Side-chain chemistry at an antibody interface with a DUF7662 domain

The target, a DUF7662 domain-containing protein from Hyphomicrobiales: MATYEMLTHYLAGRRENELILSLDKIEEIIGSPLPVTARKRPQYWANVVKDEQRSPPNRAARKAGYQAFLIPSLQQVRFLKSQN

The starting antibody Fv: VH: EVQLQESGPSLVKPSQTLSLTCSVTGDPVTNHEWSWIRKFPGNKLEYMGYINTSGKTDYHPSLKSRISITRDTSKNQYYLQLNSVTTEDTATYYCASILGDVWGAGTTVTVSS VL: DIVLTQSPATLSVTPGDSVSLSCRASQSVDTLLHWYQQKSHESPRLLIKYANILQSGIPSRFSGSGSGTDFTLSINSVETEDFGMYFCQQIMELPLTFGGGTKLEIK

Folding the sequences together gives this model.
């Protein structure tokens, strides 16, 4: 089972306003493969619906104070520090 | 500071292979994703392909049968090879980071008899 | 392929004018659009990434806006060093594509 707490921990240790991680690096951080949806659907990372409906990686990033945005062409995620 | 410099021939005959080198300084070539981009006469820019940090490549579909992008970590370089060139391949060739923040100076290649 | 259409093709202005350059995508690219400047005999220079993020070293008179299919590069009070070509690029999907460019020239 993926441990998205490791993604939260990794991001919480960062001070950058913007951080770009490859999906492969994120898989290394969580110790598990990401689903196909995470590689193809931007809304999997940037879904703004209710918290109980958020994907595990979206929830993990928000816990660390980042918004996440998929770059499908490059298989990367852009993490942007929230201003709230 | 990361810097890129292209090198290679300025003139290539039709049907030959165009080979270009991008020399990377200031960071290991394995730390970034690198692309080749060309500008045709008339100012049309074309993404040709890239190589990612793990060495995986992607190529523009129109070039896929004759393009190769490789790298050499010991020389800190990455390369473009374009086979079976025609005069339509006459362009200025750039190496660049995939996100576009670092570019080489460009090298003009003419394909002519 | 995602086609980027830039307009106008040429924009003639006097230094001090404020201008807007348009880039329209054939399908949504969200905010995954970059703007470049290219002056004669130079390589492209990244001005704006992700539609609206001004790059370090780029004067604050440059700004970007838009999302989805319609994007604008704005230059407030054009200076003489701003004349040249401007290109947009999408990085939403492969192959990565550029617009045809807008030439900013002195009137």
């Amino acid at each position: 089972m993926a441990t998205y707490e490791m993604l939260t921990h990794y991001l919480a240790g960062r001070r950058e306003n913007e951080l770009i991680l490859s999906l492969d690096k994120i898989e290394e951080i969580i110790g598990s493969p990401l689903p196909v949806t995470a590689r193809k659907r931007p809304q999997y990372w940037a879904n703004v619906v209710k918290d109980e409906q958020r994907s595990p990686p979206n929830r993990a990033a928000r816990k660390a104070g980042y918004q996440a945005f998929l770059i499908p062409s490059l298989q990367q995620v852009r993490f942007l520090k929230s201003q709230n | 500071e990361v810097q890129l410099q292209e090198s290679g021939p300025s003139l290539v005959k039709p049907s030959q292979t165009l080979s270009l080198t991008c020399s990377v300084t200031g960071d290991p070539v394995t730390n970034h994703e690198w692309s080749w981009i060309r500008k045709f006469p008339g100012n049309k820019l074309e993404y040709m392909g890239y190589i990612n940090t793990s060495g995986k490549t992607d190529y523009h579909p129109s070039l896929k049968s004759r393009i190769s992008i490789t790298r050499d970590t010991s020389k800190n370089q990455y390369y473009l090879q374009l086979n079976s060139v025609t005069t339509e391949d006459t362009a200025t060739y750039y190496c660049a980071s995939i996100l576009g923040d670092v570019w080489g100076a460009g090298t003009t290649v003419t394909v002519s008899s | 392929d995602i086609v980027l259409t830039q307009s106008p093709a040429t924009l003639s202005v006097t230094p001090g004018d404020s201008v807007s350059l348009s880039c329209r995508a054939s399908q949504s690219v969200d905010t995954l659009l970059h703007w470049y400047q290219q002056k004669s005999h130079e390589s492209p220079r990244l001005l704006i990434k992700y539609a609206n993020i001004l790059q370090s070293g780029i004067p604050s008179r440059f700004s970007g806006s838009g999302s989805g299919t319609d994007f604008t590069l704005s230059i407030n009070s054009v200076e003489t060093e701003d004349f040249g070509m401007y290109f947009c690029q999408q990085i939403m999907e492969l192959p990565l594509t550029f617009g045809g460019g807008t030439k900013l020239e002195i009137k």

The site is a patch of strands, where hydrophobic I20, F69, I71 and L80 lie among polar E18, Q76 and R78, bordered by helical S73 and L74 and by loops. Binder residues are labelled heavy or light and numbered sequentially along each chain; unlabelled residues are the target's. All structures and binding effects here are model predictions, not experimental findings. Each trial is compared with the parent, the best design so far.

Trial 1 assesses light Y50->H and light I91->H; the binder is predicted to underperform the parent badly. In the parent, light Y50 in CDR-L2 rests against I71 and R78, while light I91 in CDR-L3 meets I71 and hydrogen-bonds to S73 through its backbone. The variant cannot be placed reliably. Two polar imidazoles may be poor cover for the hydrophobic I71.

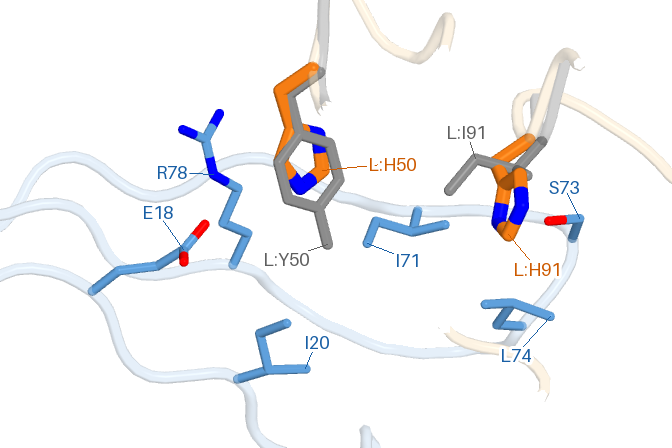
Light Y50->H and I91->H on the parent's pose near target I71, S73 and R78, with old side chains gray, new ones orange and target residues blue. Each close-up shows one of several predicted models, with close polar atoms joined by dashes; some don't hold up in repeat predictions, and the text doesn't count them.

In trial 2, with heavy E33->D and light M92->E, predicted binding weakens sharply. Heavy E33 in CDR-H1 hydrogen-bonds to Q76, and light M92 in CDR-L3 lies against P72, its backbone bonded to that of S73. The variant's pose is uncertain. Aspartate may be too short to reach Q76, and glutamate puts a charge beside a nonpolar proline ring.

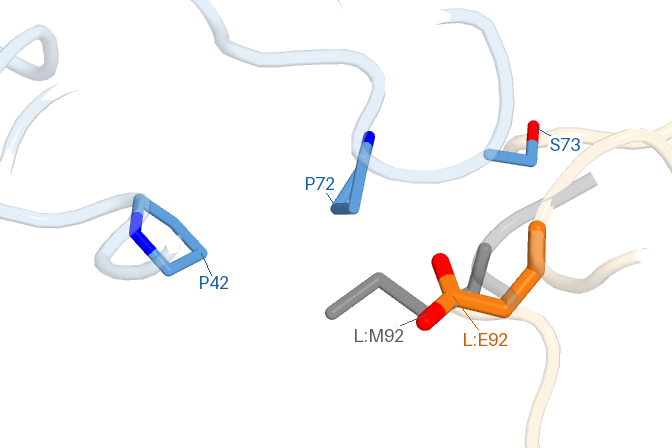
Light M92->E with target P42, P72 and S73.

For light Y50->D and light L96->Q, in trial 3, computed binding is much lower. Light L96 in CDR-L3 only grazes S73 in the parent, and no dependable pose emerges for the variant. Aspartate could in principle pair with R78, but it gives up the ring covering I71 and brings negative charge toward E18.

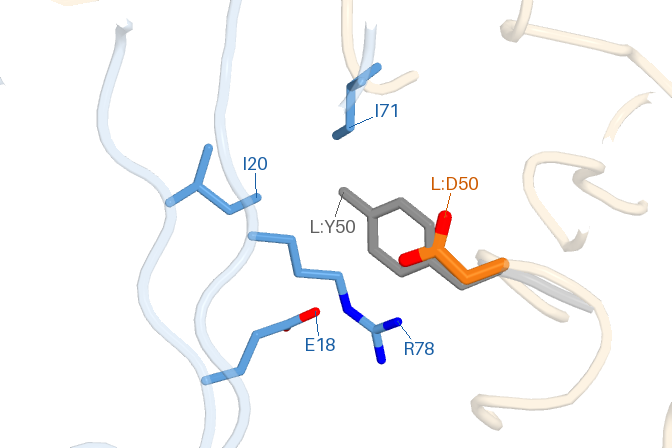
Light Y50->D on the parent's pose, with target E18, I71 and R78.

With light K49->N and light Y50->P in trial 4, the modelled association seems to deteriorate. Light K49, a framework residue, forms a salt bridge with E18 that neutral asparagine cannot reproduce. Proline removes the neighbouring aromatic ring and constrains the backbone. Either could matter, since the model leaves the new arrangement unresolved.

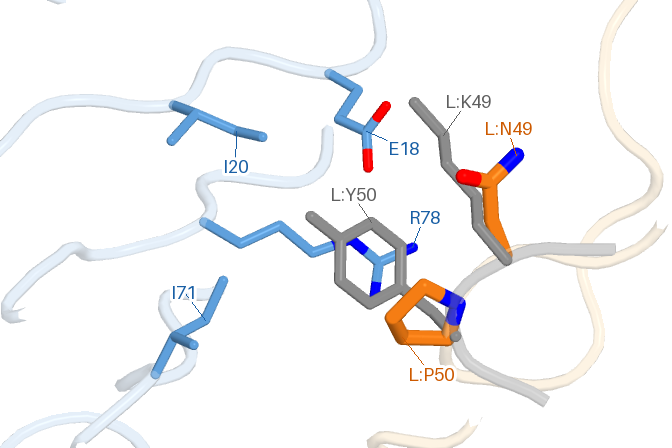
Light K49->N and Y50->P on the parent's pose, with target E18, I71 and R78.

In trial 5, the light L32->I and light L94->I variant's predicted engagement likely fades a great deal. Light L32 in CDR-L1 contacts I71, light L94 in CDR-L3 contacts S73, and the variant finds no convincing placement. Isoleucine is as hydrophobic as leucine but branches closer to the backbone, so shape may matter at one or both positions.

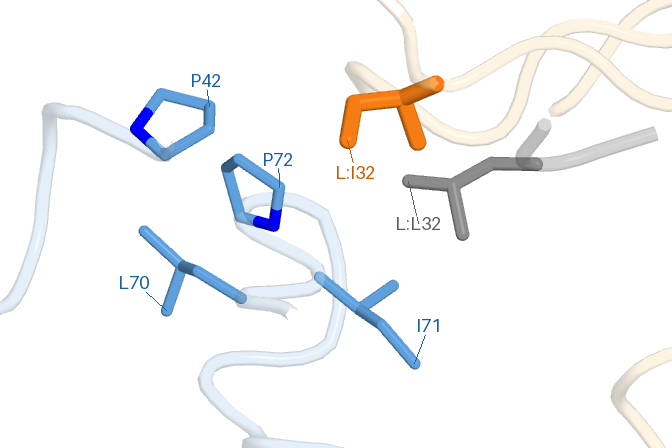
Light L32->I with target L70, I71 and P72.

Trial 6 assesses heavy L99->V and light Y50->T; the binder is expected to fall far behind the parent. Heavy L99 in CDR-H3 leans on I20. Both replacements are smaller, and threonine probably cannot span I71 and R78 as tyrosine does, though the pose is too uncertain to confirm this.

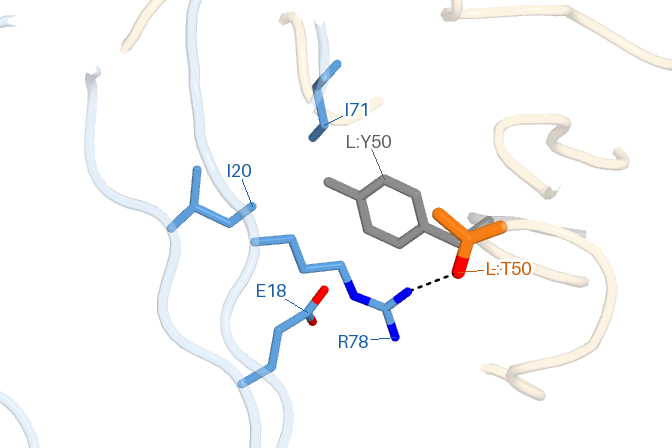
Light Y50->T with target I20, I71 and R78.

In trial 7, with heavy L99->T and light T31->I, predicted binding improves greatly. Heavy T99 keeps the contact with I20 and adds E18, a mixed surface that may suit threonine's methyl and hydroxyl groups. Light position 31 in CDR-L1, previously without a steady partner, now sets isoleucine against F69. The pose shifts, bringing light Y50 and light I53 onto F69 too, while light M92 leaves P72 and heavy D101 comes close to the like-charged E18. Burying F69 plausibly outweighs those costs, although neither substitution can be credited alone. Both carry forward in the new parent.

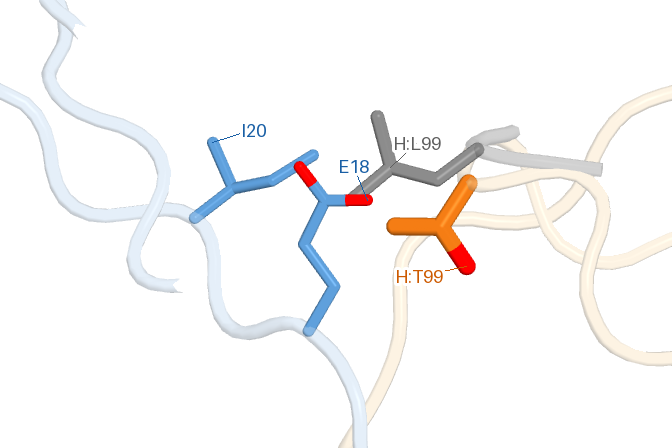
Heavy L99->T with target E18 and I20, the old binder laid onto the new pose.

For heavy T99->N and light L94->F, in trial 8, modelled binding is lower. Asparagine merely brushes I20 and Q76, and light position 94 moves from L74, its partner in the current parent, to S73. The binder shifts so that heavy N52 and heavy K56 gain polar contacts with D24, but light I31 and light Y50 lose F69. The new contacts apparently do not repay the lost hydrophobic cover.

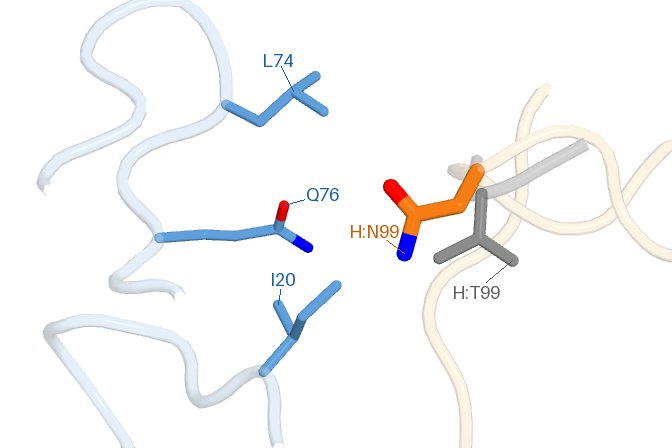
Heavy T99->N with target I20, L74 and Q76, the old binder laid onto the new pose.

With heavy T99->V and light L32->F in trial 9, the predicted association seems to deteriorate severely, and no trustworthy pose remains. Valine keeps threonine's shape but offers no hydroxyl beside E18. Phenylalanine may be too bulky where light L32 meets I71.

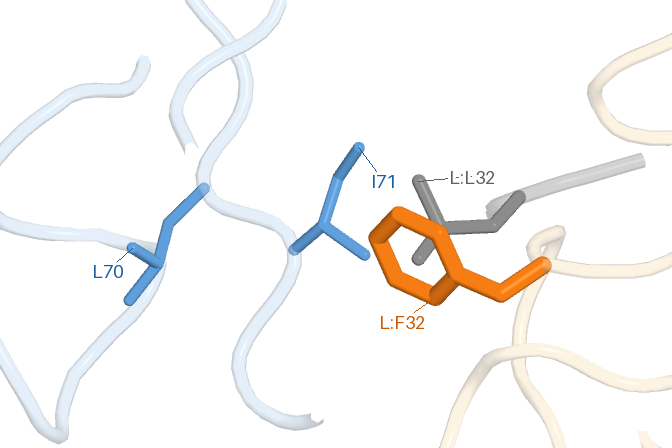
Light L32->F with target L70 and I71.

In trial 10, the heavy D101->K and light M92->Y variant's computed engagement likely fades steeply. Heavy D101 in CDR-H3 sits near E18, so a positive charge looks attractive, but it also hydrogen-bonds to N17, and lysine finds no steady partner. Light Y92 keeps a backbone bond to S73 and reaches P72. Meanwhile heavy T99 loses I20 and light I53 loses L80, which may cost more than relieving the repulsion gains.

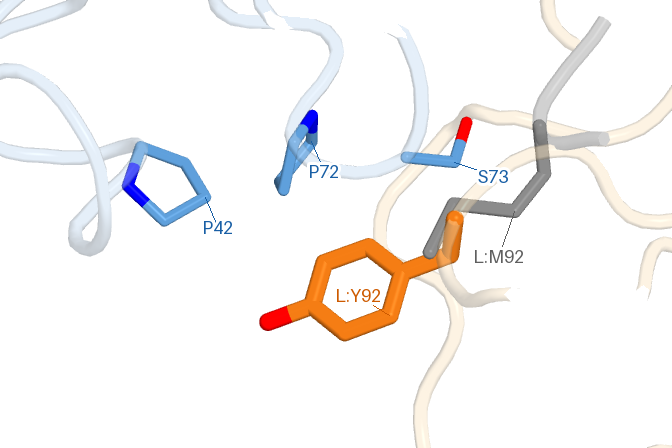
Light M92->Y with target P42, P72 and S73.

Trial 11 assesses heavy N31->Y and light Y50->I; the binder is predicted to do far worse than the parent. Heavy N31 in CDR-H1 skims R14 and E16, whereas tyrosine there holds no lasting contact. Light Y50 by now hydrogen-bonds to E18 and lies against E18, F69 and L80; isoleucine only grazes R78. The pose shifts, and light M92 regains P72 while heavy T99 loses I20 and light I53 loses L80. Hydrophobicity alone seems not to replace a ring bearing a hydroxyl.

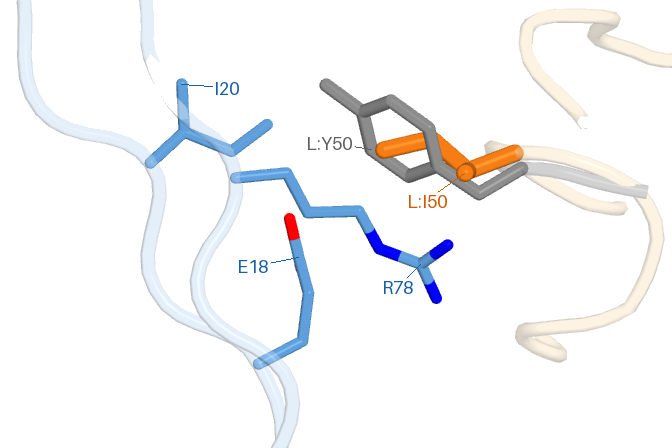
Light Y50->I with target E18, I20 and R78, the old binder laid onto the new pose.

In trial 12, with heavy N31->H and light K49->Y, expected binding weakens drastically. Heavy N31 contributes little contact, but light K49 lies along E18 and L80 and pairs with E18's charge. Tyrosine cannot form that salt bridge, a plausible cause, though the variant has no reliable pose to inspect.

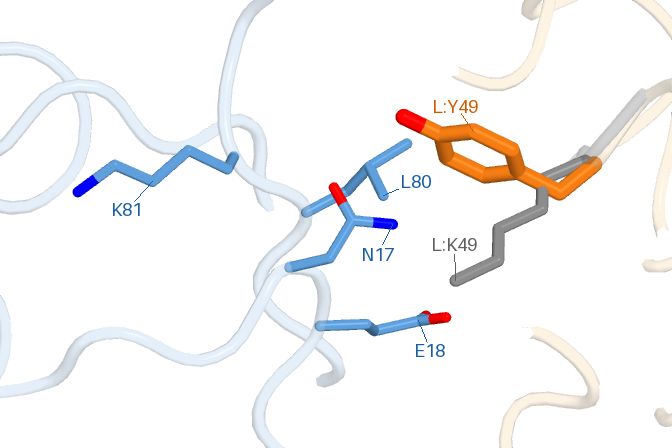
Light K49->Y on the parent's pose, with target N17, E18 and L80.

For light D30->T and light S56->F, in trial 13, predicted binding is far lower. These CDR-L1 and CDR-L2 positions make only glancing contact with P42 and Q83 respectively, and neither replacement finds a steady partner. The pose shifts: heavy K56 gains a salt bridge to D24, while heavy T99 loses I20 and light Y50 loses F69. The contacts do not explain why such peripheral substitutions move the binder.

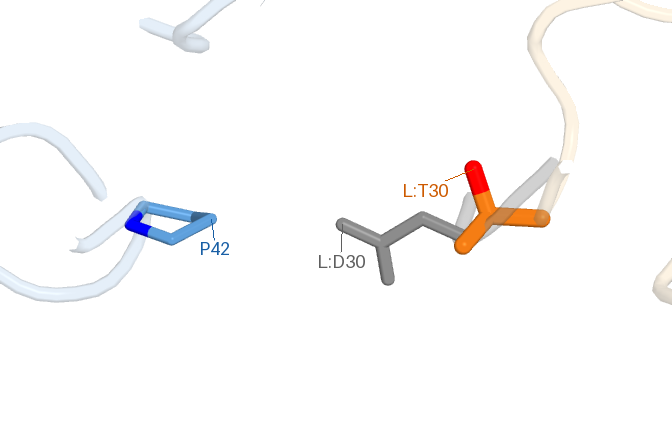
Light D30->T with target P42.

With heavy N52->S and light M92->L in trial 14, the modelled association seems to improve. Heavy position 52 in CDR-H2 has no steady target contact before or after, and light L92 keeps methionine's backbone hydrogen bond to S73. The contacts leave the gain unexplained, though the less flexible leucine might steady its loop. Both substitutions join the parent.

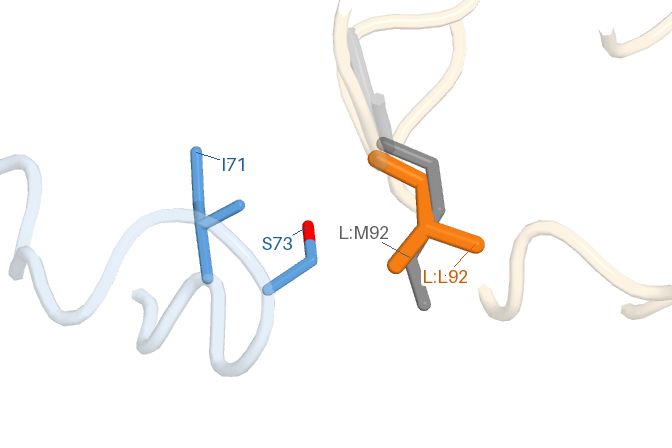
Light M92->L with target I71 and S73.

In trial 15, the light L32->V and light L94->F variant's predicted engagement likely fades markedly. The parent's leucines meet I71 and L74 respectively, and the model cannot settle on a pose without them. Valine may fall short of I71, while phenylalanine may fit poorly beside L74.

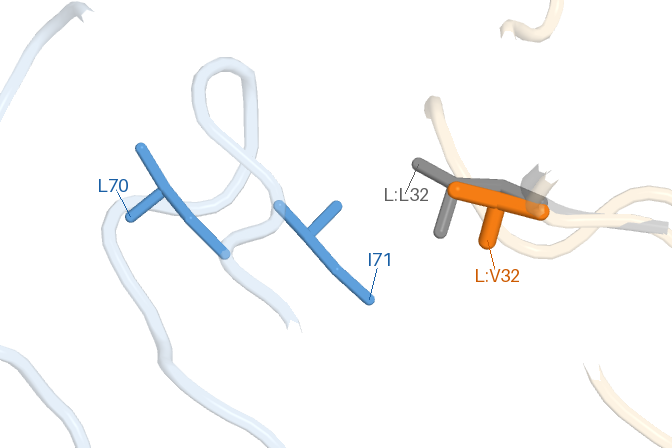
Light L32->V on the parent's pose, with target L70 and I71.

The best design overall comes from trial 14 and carries heavy N52->S, heavy L99->T, light T31->I and light M92->L. It is predicted to bind far better than the start, with moderate confidence in its interface.

Its sequence: VH: EVQLQESGPSLVKPSQTLSLTCSVTGDPVTNHEWSWIRKFPGNKLEYMGYISTSGKTDYHPSLKSRISITRDTSKNQYYLQLNSVTTEDTATYYCASITGDVWGAGTTVTVSS VL: DIVLTQSPATLSVTPGDSVSLSCRASQSVDILLHWYQQKSHESPRLLIKYANILQSGIPSRFSGSGSGTDFTLSINSVETEDFGMYFCQQILELPLTFGGGTKLEIK

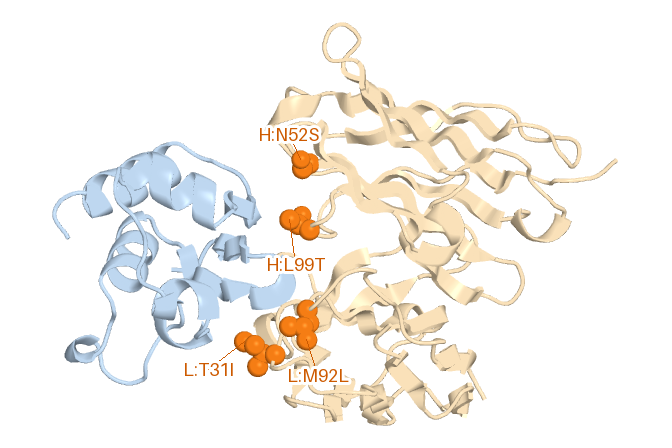
The final complex, with the target pale blue, the binder pale orange and side chains that differ from the start as orange spheres.

Because substitutions came in pairs, preferences at single positions remain inferences. The predictions favor hydrophobic cover of the target's strands: light I31, Y50 and I53 around F69, with the latter two also on L80, and light L32 and I91 on I71. Alongside, they favor leucine at light 94 against L74 and a backbone hydrogen bond from light L92 to S73. Target E18 appears to want a positive charge from light K49 and a hydroxyl from light Y50, with small heavy T99 lying across E18 and I20 and heavy D101 bonding to N17.

The predictions argue against replacing light Y50 or K49, reshaping the leucines at light 32 and 94, reversing the charge at heavy 101, and gaining peripheral contacts with D24 at the expense of cover on F69 and I20.